# Antibody substitutions against a Corynebacterium glutaredoxin family protein

The target is a glutaredoxin family protein from Corynebacterium: MKTVELMVRSTCGSCERVAAQIAPVVEKCGAELMLVDVDLDPDNAAEYGDRVPVVVIDGEELACWEVDNADLEAALLA

The starting antibody Fv, numbered sequentially along each chain: VH: QVQLVQSGAEVKKPGASVKVSCKAFGYTFTDYSIHWVRQAPGQGLEWVGWINSDSGATRYAQKFQGRVTMTRDTSISTAYMELSRLRSDDTAVYYCARHDLDTLFLIDSWGQGTMVTVSS VL: DIQMTQSPSSVSASVGDRVTIACQASQYISNFLNWYQQRPGKAPQLLIYAASRLHSGVPSRFSGSGSGTDFTLTINSLQPEDFATYYCQQIVRSPKTFGGGTKLEIK

Predicted starting complex, target first:
Amino acid sequence: MKTVELMVRSTCGSCERVAAQIAPVVEKCGAELMLVDVDLDPDNAAEYGDRVPVVVIDGEELACWEVDNADLEAALLA
Amino acid sequence: QVQLVQSGAEVKKPGASVKVSCKAFGYTFTDYSIHWVRQAPGQGLEWVGWINSDSGATRYAQKFQGRVTMTRDTSISTAYMELSRLRSDDTAVYYCARHDLDTLFLIDSWGQGTMVTVSS
Amino acid sequence: DIQMTQSPSSVSASVGDRVTIACQASQYISNFLNWYQQRPGKAPQLLIYAASRLHSGVPSRFSGSGSGTDFTLTINSLQPEDFATYYCQQIVRSPKTFGGGTKLEIK
Repeated sequence: MKTVELMVRSTCGSCERVAAQIAPVVEKCGAELMLVDVDLDPDNAAEYGDRVPVVVIDGEELACWEVDNADLEAALLA
Repeated sequence: QVQLVQSGAEVKKPGASVKVSCKAFGYTFTDYSIHWVRQAPGQGLEWVGWINSDSGATRYAQKFQGRVTMTRDTSISTAYMELSRLRSDDTAVYYCARHDLDTLFLIDSWGQGTMVTVSS
Repeated sequence: DIQMTQSPSSVSASVGDRVTIACQASQYISNFLNWYQQRPGKAPQLLIYAASRLHSGVPSRFSGSGSGTDFTLTINSLQPEDFATYYCQQIVRSPKTFGGGTKLEIK
């Protein structure tokens, strides 16, 4: 079972939209979704804060700002 | 017209098993998942688990570890929940509810509920 | 697991009153929050999805607000049929946990 972390920030206008976009795909593929507030961890804020939302699958970044659902599905099923 | 019709009330002894059915009408069964939710008398709602009606994939709440099995038969648009090694605190009304796989938000139709009573 | 804390556990109110019910998630859930109404002896019914969107057929006196961890259901101008128990539910990840419920009683 793979875990998708979506790196988000409360000041991020598009993070809610991307979360809603990917959640059905993650569920259908049998993966887990975690919404990670980068501001709760200084290391996450430094790495991701200027680039949210960031899609990370099992520790590897797939995309930032936008993601193609077909790419996400392919990565989850690999 | 969307409808979920559940099997009738059950009275069981501790240690027995129960299998509740949920038959779907008025929609394409494999486009949705089925959630199972229970409610003990006078208590709140408790999520038991879910089954993808298309793939048969399941997810269960940890507290039902090894005691619950969810299945479906797509040829008759029916989902099932089997709970084994019953104990008195499993006494509850068990609901099925459908969940739109495309939007994830809409849990929009519920069965009428099935009362399961576990008593010695 | 994501814990959902609902308050108050009960509220007594009169027809015509405005009632506010709160729901708090232990983790960030964006807008993945549903509200349900359950009348005695009946199955729950979806009221609000995505934190703020009214389900089809739900009267406009119901509204939802919030995002992230803090959410509110508001009922304006209570009607006799609104005396029921209300539940929030997070749907971002399994287990799809419910709040403890808020019983709305006639005063």

All structures here are modeled, so every effect on binding is a prediction, not a measurement.

## Step 1

Heavy D102 forms a salt bridge with target K28, and light F32 rests on target A19, A20 and A23. What follows from heavy D102W with light F32M?

Predicted affinity is far lower, and the starting design remains the current lead. No reliable binding arrangement emerges, so neither substitution can be singled out.

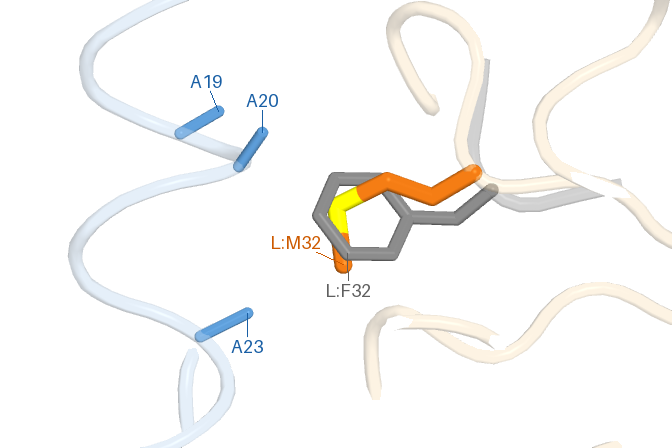
Light F32M beside target A19, A20 and A23, with the old side chain gray, the new one orange and target residues blue. Throughout, dashed lines are the polar contacts of just the one model drawn; the discussion ignores those that don't recur across predictions.

## Step 2

In CDR-L3, light V92 lies against target L35, while light R93 grazes target E32, L33 and M34. How do light V92M and R93M fare?

They are predicted to destabilize the complex severely and are dropped. The antibody cannot be placed with confidence, leaving the cause open.

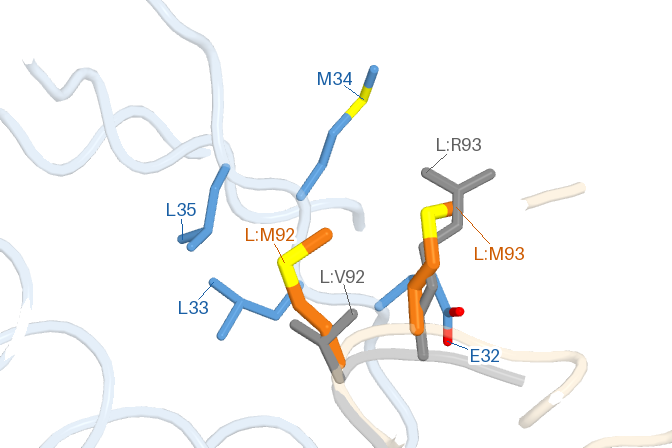
Light V92M and R93M near target E32, L33, M34 and L35.

## Step 3

Heavy D102, in CDR-H3, pairs with target K28. What does heavy D102Y do alone?

Predicted affinity is lower, so aspartate stays. Tyrosine only brushes target P24. The lost salt bridge probably outweighs new packing elsewhere, of heavy L104 on target P24 and light F32 on target L35.

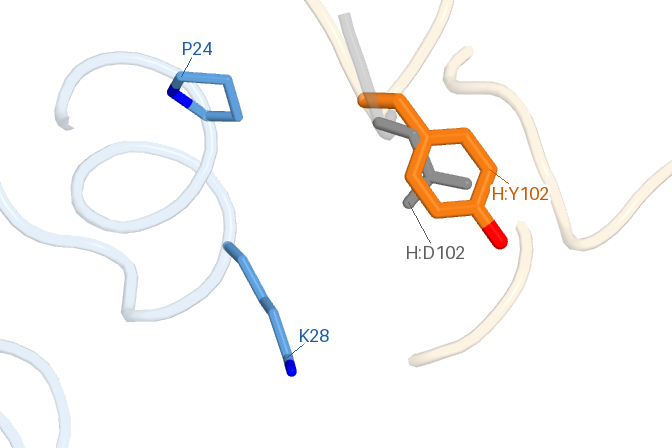
Heavy D102Y with target P24 and K28.

## Step 4

In CDR-L1, light S30 skims target E16, A19 and L35, while light F32 covers target A19, A20 and A23. What about light S30I with F32V?

The pair is rejected, with much lower predicted affinity. There is no trustworthy model of its contacts, though crowding at light 30 or losing the ring at light 32 could contribute.

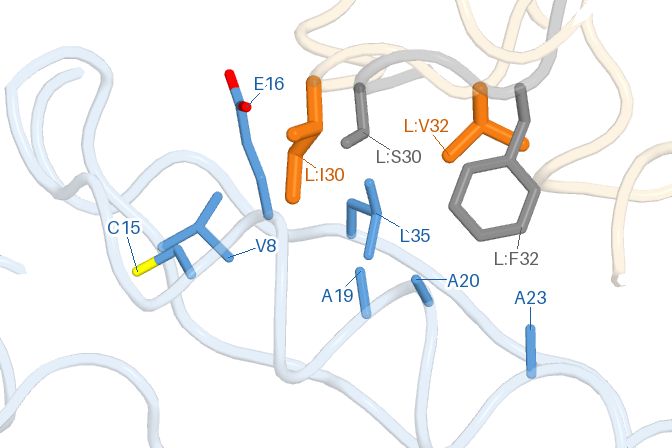
Light S30I and F32V near target E16, A19, A20, A23 and L35.

## Step 5

Light S30 sits just within reach of target E16, A19 and L35. What happens with light S30F?

It is predicted to destabilize the complex strongly, and the current lead stands. The ring packs against target V8, C15, E16, A19 and L35, and new contacts form elsewhere. However, target E27 loses its hydrogen bond from heavy W50 and its packing with heavy L104, and light Y28 leaves target V8. The added bulk may shift the whole antibody into a poorer fit.

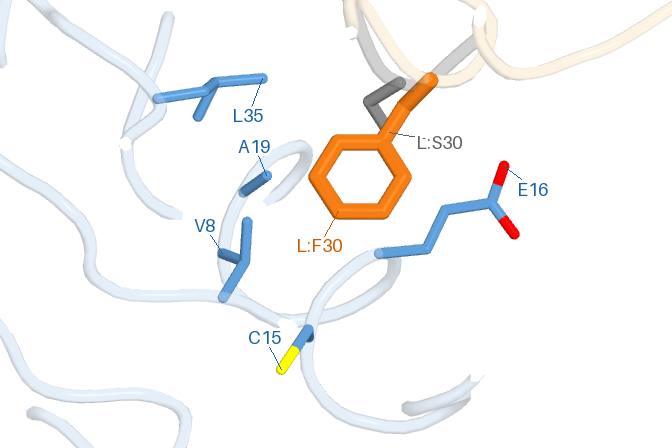
Light S30F among target V8, C15, E16, A19 and L35.

## Step 6

Light I91, in CDR-L3, makes no lasting contact with the target. Does light I91V matter?

Predicted affinity is higher, and this variant becomes the current lead. Valine has no consistent target contact either. Heavy L104 gains packing against target P24, while heavy W50 loses its hydrogen bond to target E27. These contacts do not clearly explain the gain, which may come from how the loops settle.

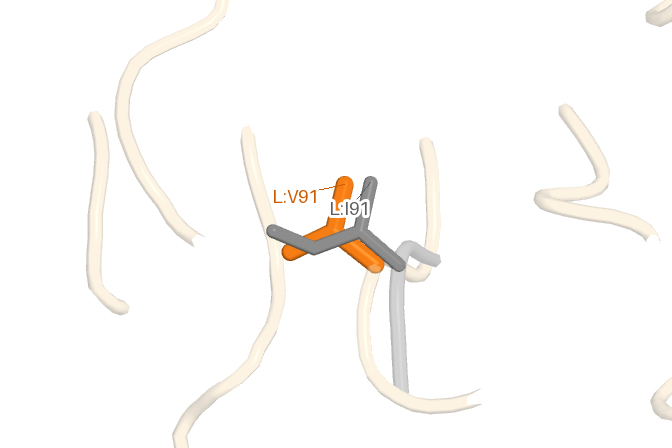
Light I91V, with no target residue close enough to draw.

## Step 7

Heavy D102 still forms its salt bridge with target K28. What is the effect of heavy D102R?

Predicted affinity is far lower, and aspartate is retained. Arginine merely grazes target P24. It removes the salt bridge and probably brings positive charge near the target lysine, consistent with a preference for an acid here.

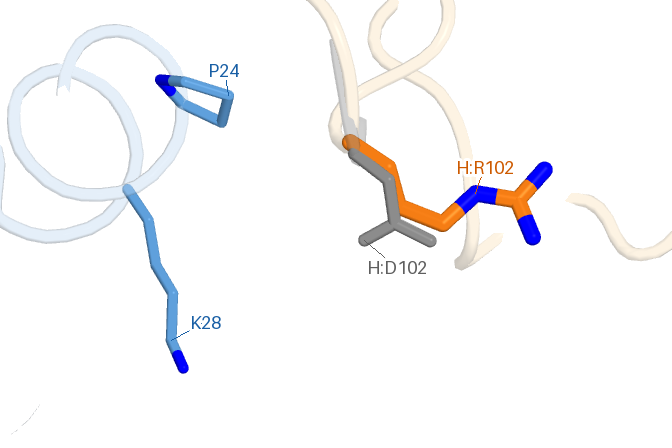
Heavy D102R with target P24 and K28.

## Step 8

Heavy L104, in CDR-H3, packs against target A23, P24 and E27. Light Y28, in CDR-L1, meets target V8, S10 and L35. How does heavy L104T with light Y28L compare?

The pair is predicted to stabilize the complex and is carried forward. Threonine keeps target A23 and P24 but loses E27, while light L28 lies against target L35 and D37. Leucine may suit that strand better, but neither substitution is tested alone.

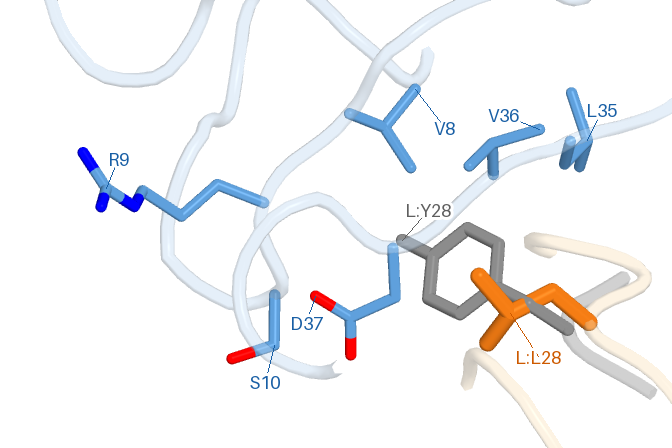
Light Y28L near target V8, S10, L35 and D37.

## Step 9

Light I29 has marginal contact with target L35, as does light S94 with target E27 and E32. What do light I29V and S94G change?

Predicted affinity is about the same, so neither is adopted. Valine still brushes target L35, and glycine stays near target E32. Such faint contacts probably contribute little either way.

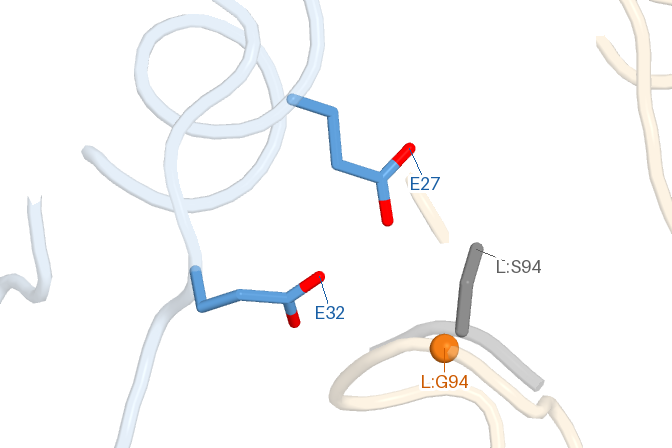
Light S94G with target E27 and E32.

## Step 10

Heavy L101, in CDR-H3, grazes target P24, and light F32 rests on target A19 and A23. What comes of heavy L101P with light F32Y?

Together they are predicted to destabilize the complex greatly, and both are discarded. The modeled placement is too uncertain to interpret. Proline might distort the loop, or the tyrosine hydroxyl might fit poorly beside the target alanines.

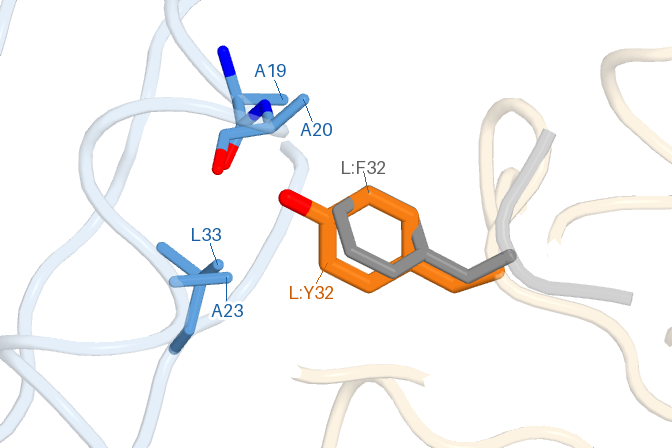
Light F32Y near target A19, A20, A23 and L33.

## Step 11

Heavy A57, in CDR-H2, has no persistent target contact, and heavy T104 sits against target A23 and P24. Where do heavy A57L and T104L lead?

Predicted affinity is higher, and both enter the current lead. Heavy L57 just reaches target E27, K28 and G30, while heavy L104 restores packing against target E27. Fuller coverage of this end of the helix may help, though the credit cannot be divided.

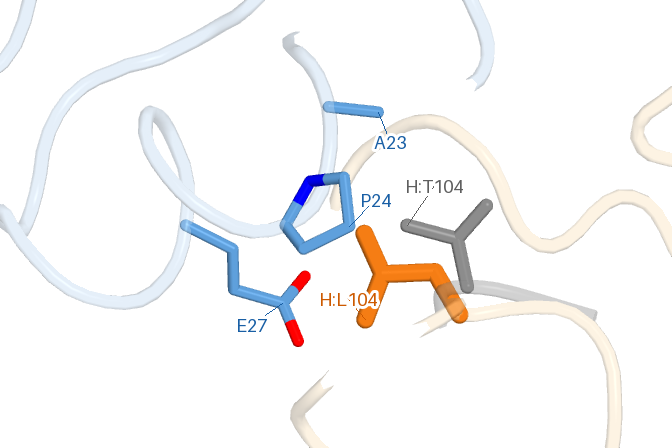
Heavy T104L with target A23, P24 and E27.

## Step 12

Heavy W50, in CDR-H2, leans on target E27. How does the complex respond to heavy W50E?

Its predicted stability is essentially unchanged, and tryptophan stays. The new glutamate sits near the like charge of target E27. Meanwhile, light R93 replaces heavy R59 in the salt bridge to target E32, and heavy R59 gains a hydrogen bond to the target A31 backbone. This rearrangement may offset the expected repulsion.

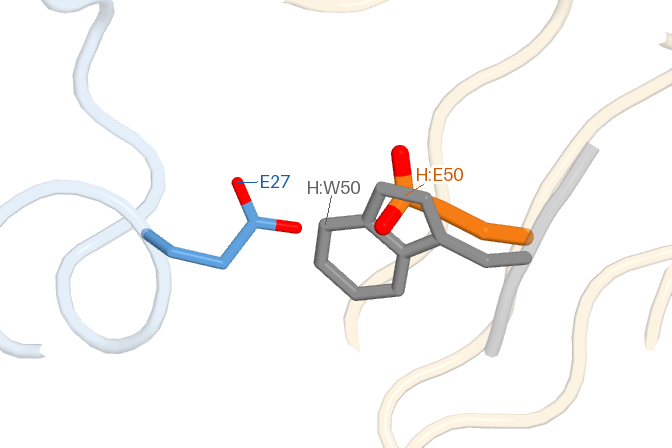
Heavy W50E beside target E27.

## Step 13

Heavy L104 spans target A23, P24 and E27. What does heavy L104G do?

Predicted affinity holds roughly level, and the current lead is kept. Glycine only skims target P24, while the light S94 backbone gains a hydrogen bond to target E32. Either that bond compensates, or the leucine matters less than its contacts suggest.

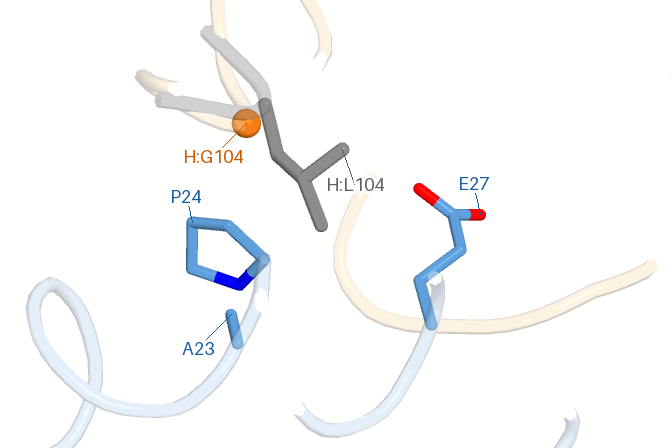
Heavy L104G with target A23, P24 and E27.

## Step 14

Heavy L104 covers target A23, P24 and E27, and light S30 brushes target E16, A19 and L35. How does heavy L104H with light S30R fare?

Predicted affinity is far lower, and neither is kept. Histidine retains target A23 and P24. Arginine hydrogen-bonds to the backbone of target R9 and C12 and lies against target L35. However, light F32, S67 and R93 lose their respective contacts with target A20, E16 and E32. As in step 5, bulk at light 30 may be disruptive, although the histidine could share the blame.

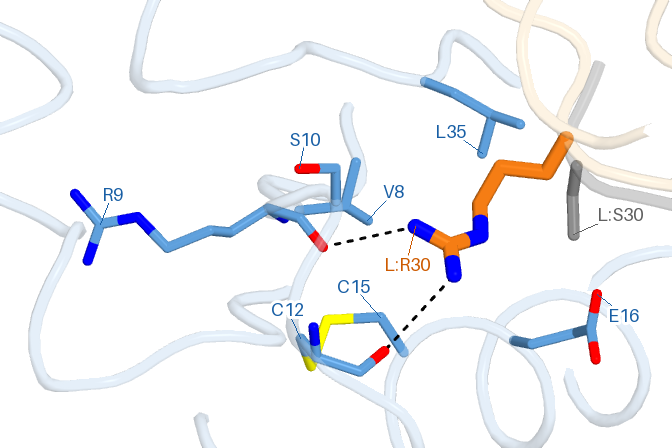
Light S30R near target R9, C12, E16 and L35.

## Step 15

Light L28 packs against target L35 and D37, and light K96, in CDR-L3, forms a salt bridge with target E27. What results from light L28I with K96G?

The pair is predicted to destabilize the complex sharply and is set aside. Isoleucine keeps the same partners, but glycine loses hold of the target. Heavy R59 also loses its salt bridge to target E32, although new hydrogen bonds and packing appear elsewhere. Removing the lysine is the likelier cause, but it is not tested separately.

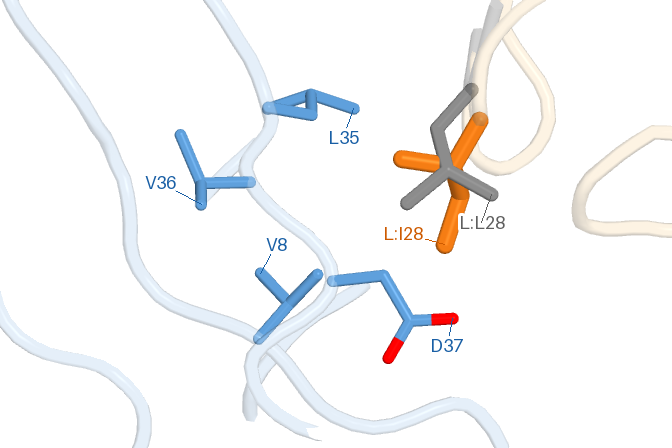
Light L28I near target V8, L35, V36 and D37.

## What the predictions favor

The best design comes from step 11. It differs from the start by heavy A57L, light Y28L and light I91V, and its predicted affinity is far higher.

Its sequence: VH: QVQLVQSGAEVKKPGASVKVSCKAFGYTFTDYSIHWVRQAPGQGLEWVGWINSDSGLTRYAQKFQGRVTMTRDTSISTAYMELSRLRSDDTAVYYCARHDLDTLFLIDSWGQGTMVTVSS VL: DIQMTQSPSSVSASVGDRVTIACQASQLISNFLNWYQQRPGKAPQLLIYAASRLHSGVPSRFSGSGSGTDFTLTINSLQPEDFATYYCQQVVRSPKTFGGGTKLEIK

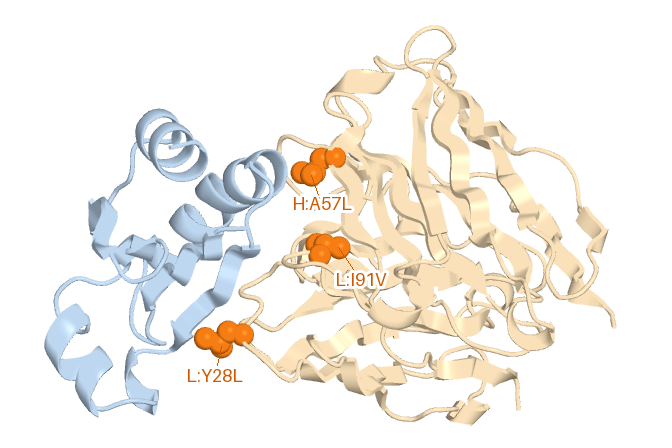
The final complex, with the target pale blue, the antibody pale orange and side chains that differ from the start as orange spheres.

The predictions favor complementary charges: an acid at heavy 102 for target K28, lysine at light 96 for target E27, and arginine at heavy 59 for target E32 and the G30 backbone. Of these, only heavy 102 is tested by single substitutions.

Along the target helix, light F32 covers A19, A20 and A23, heavy F105 and L101 add packing, and light N31 and S67 engage target E16. Light L28 and V92 supply aliphatic contacts to the target strand from L33 to D37. Valine is preferred over isoleucine at light 91. The best design has leucines at heavy 57 and 104, although heavy 104 tolerates glycine, much as heavy 50 tolerates glutamate.

The predictions argue against enlarging light S30 or removing the acid at heavy 102. Replacing light F32, V92, R93 or K96 also looks risky, though that evidence comes only from paired substitutions.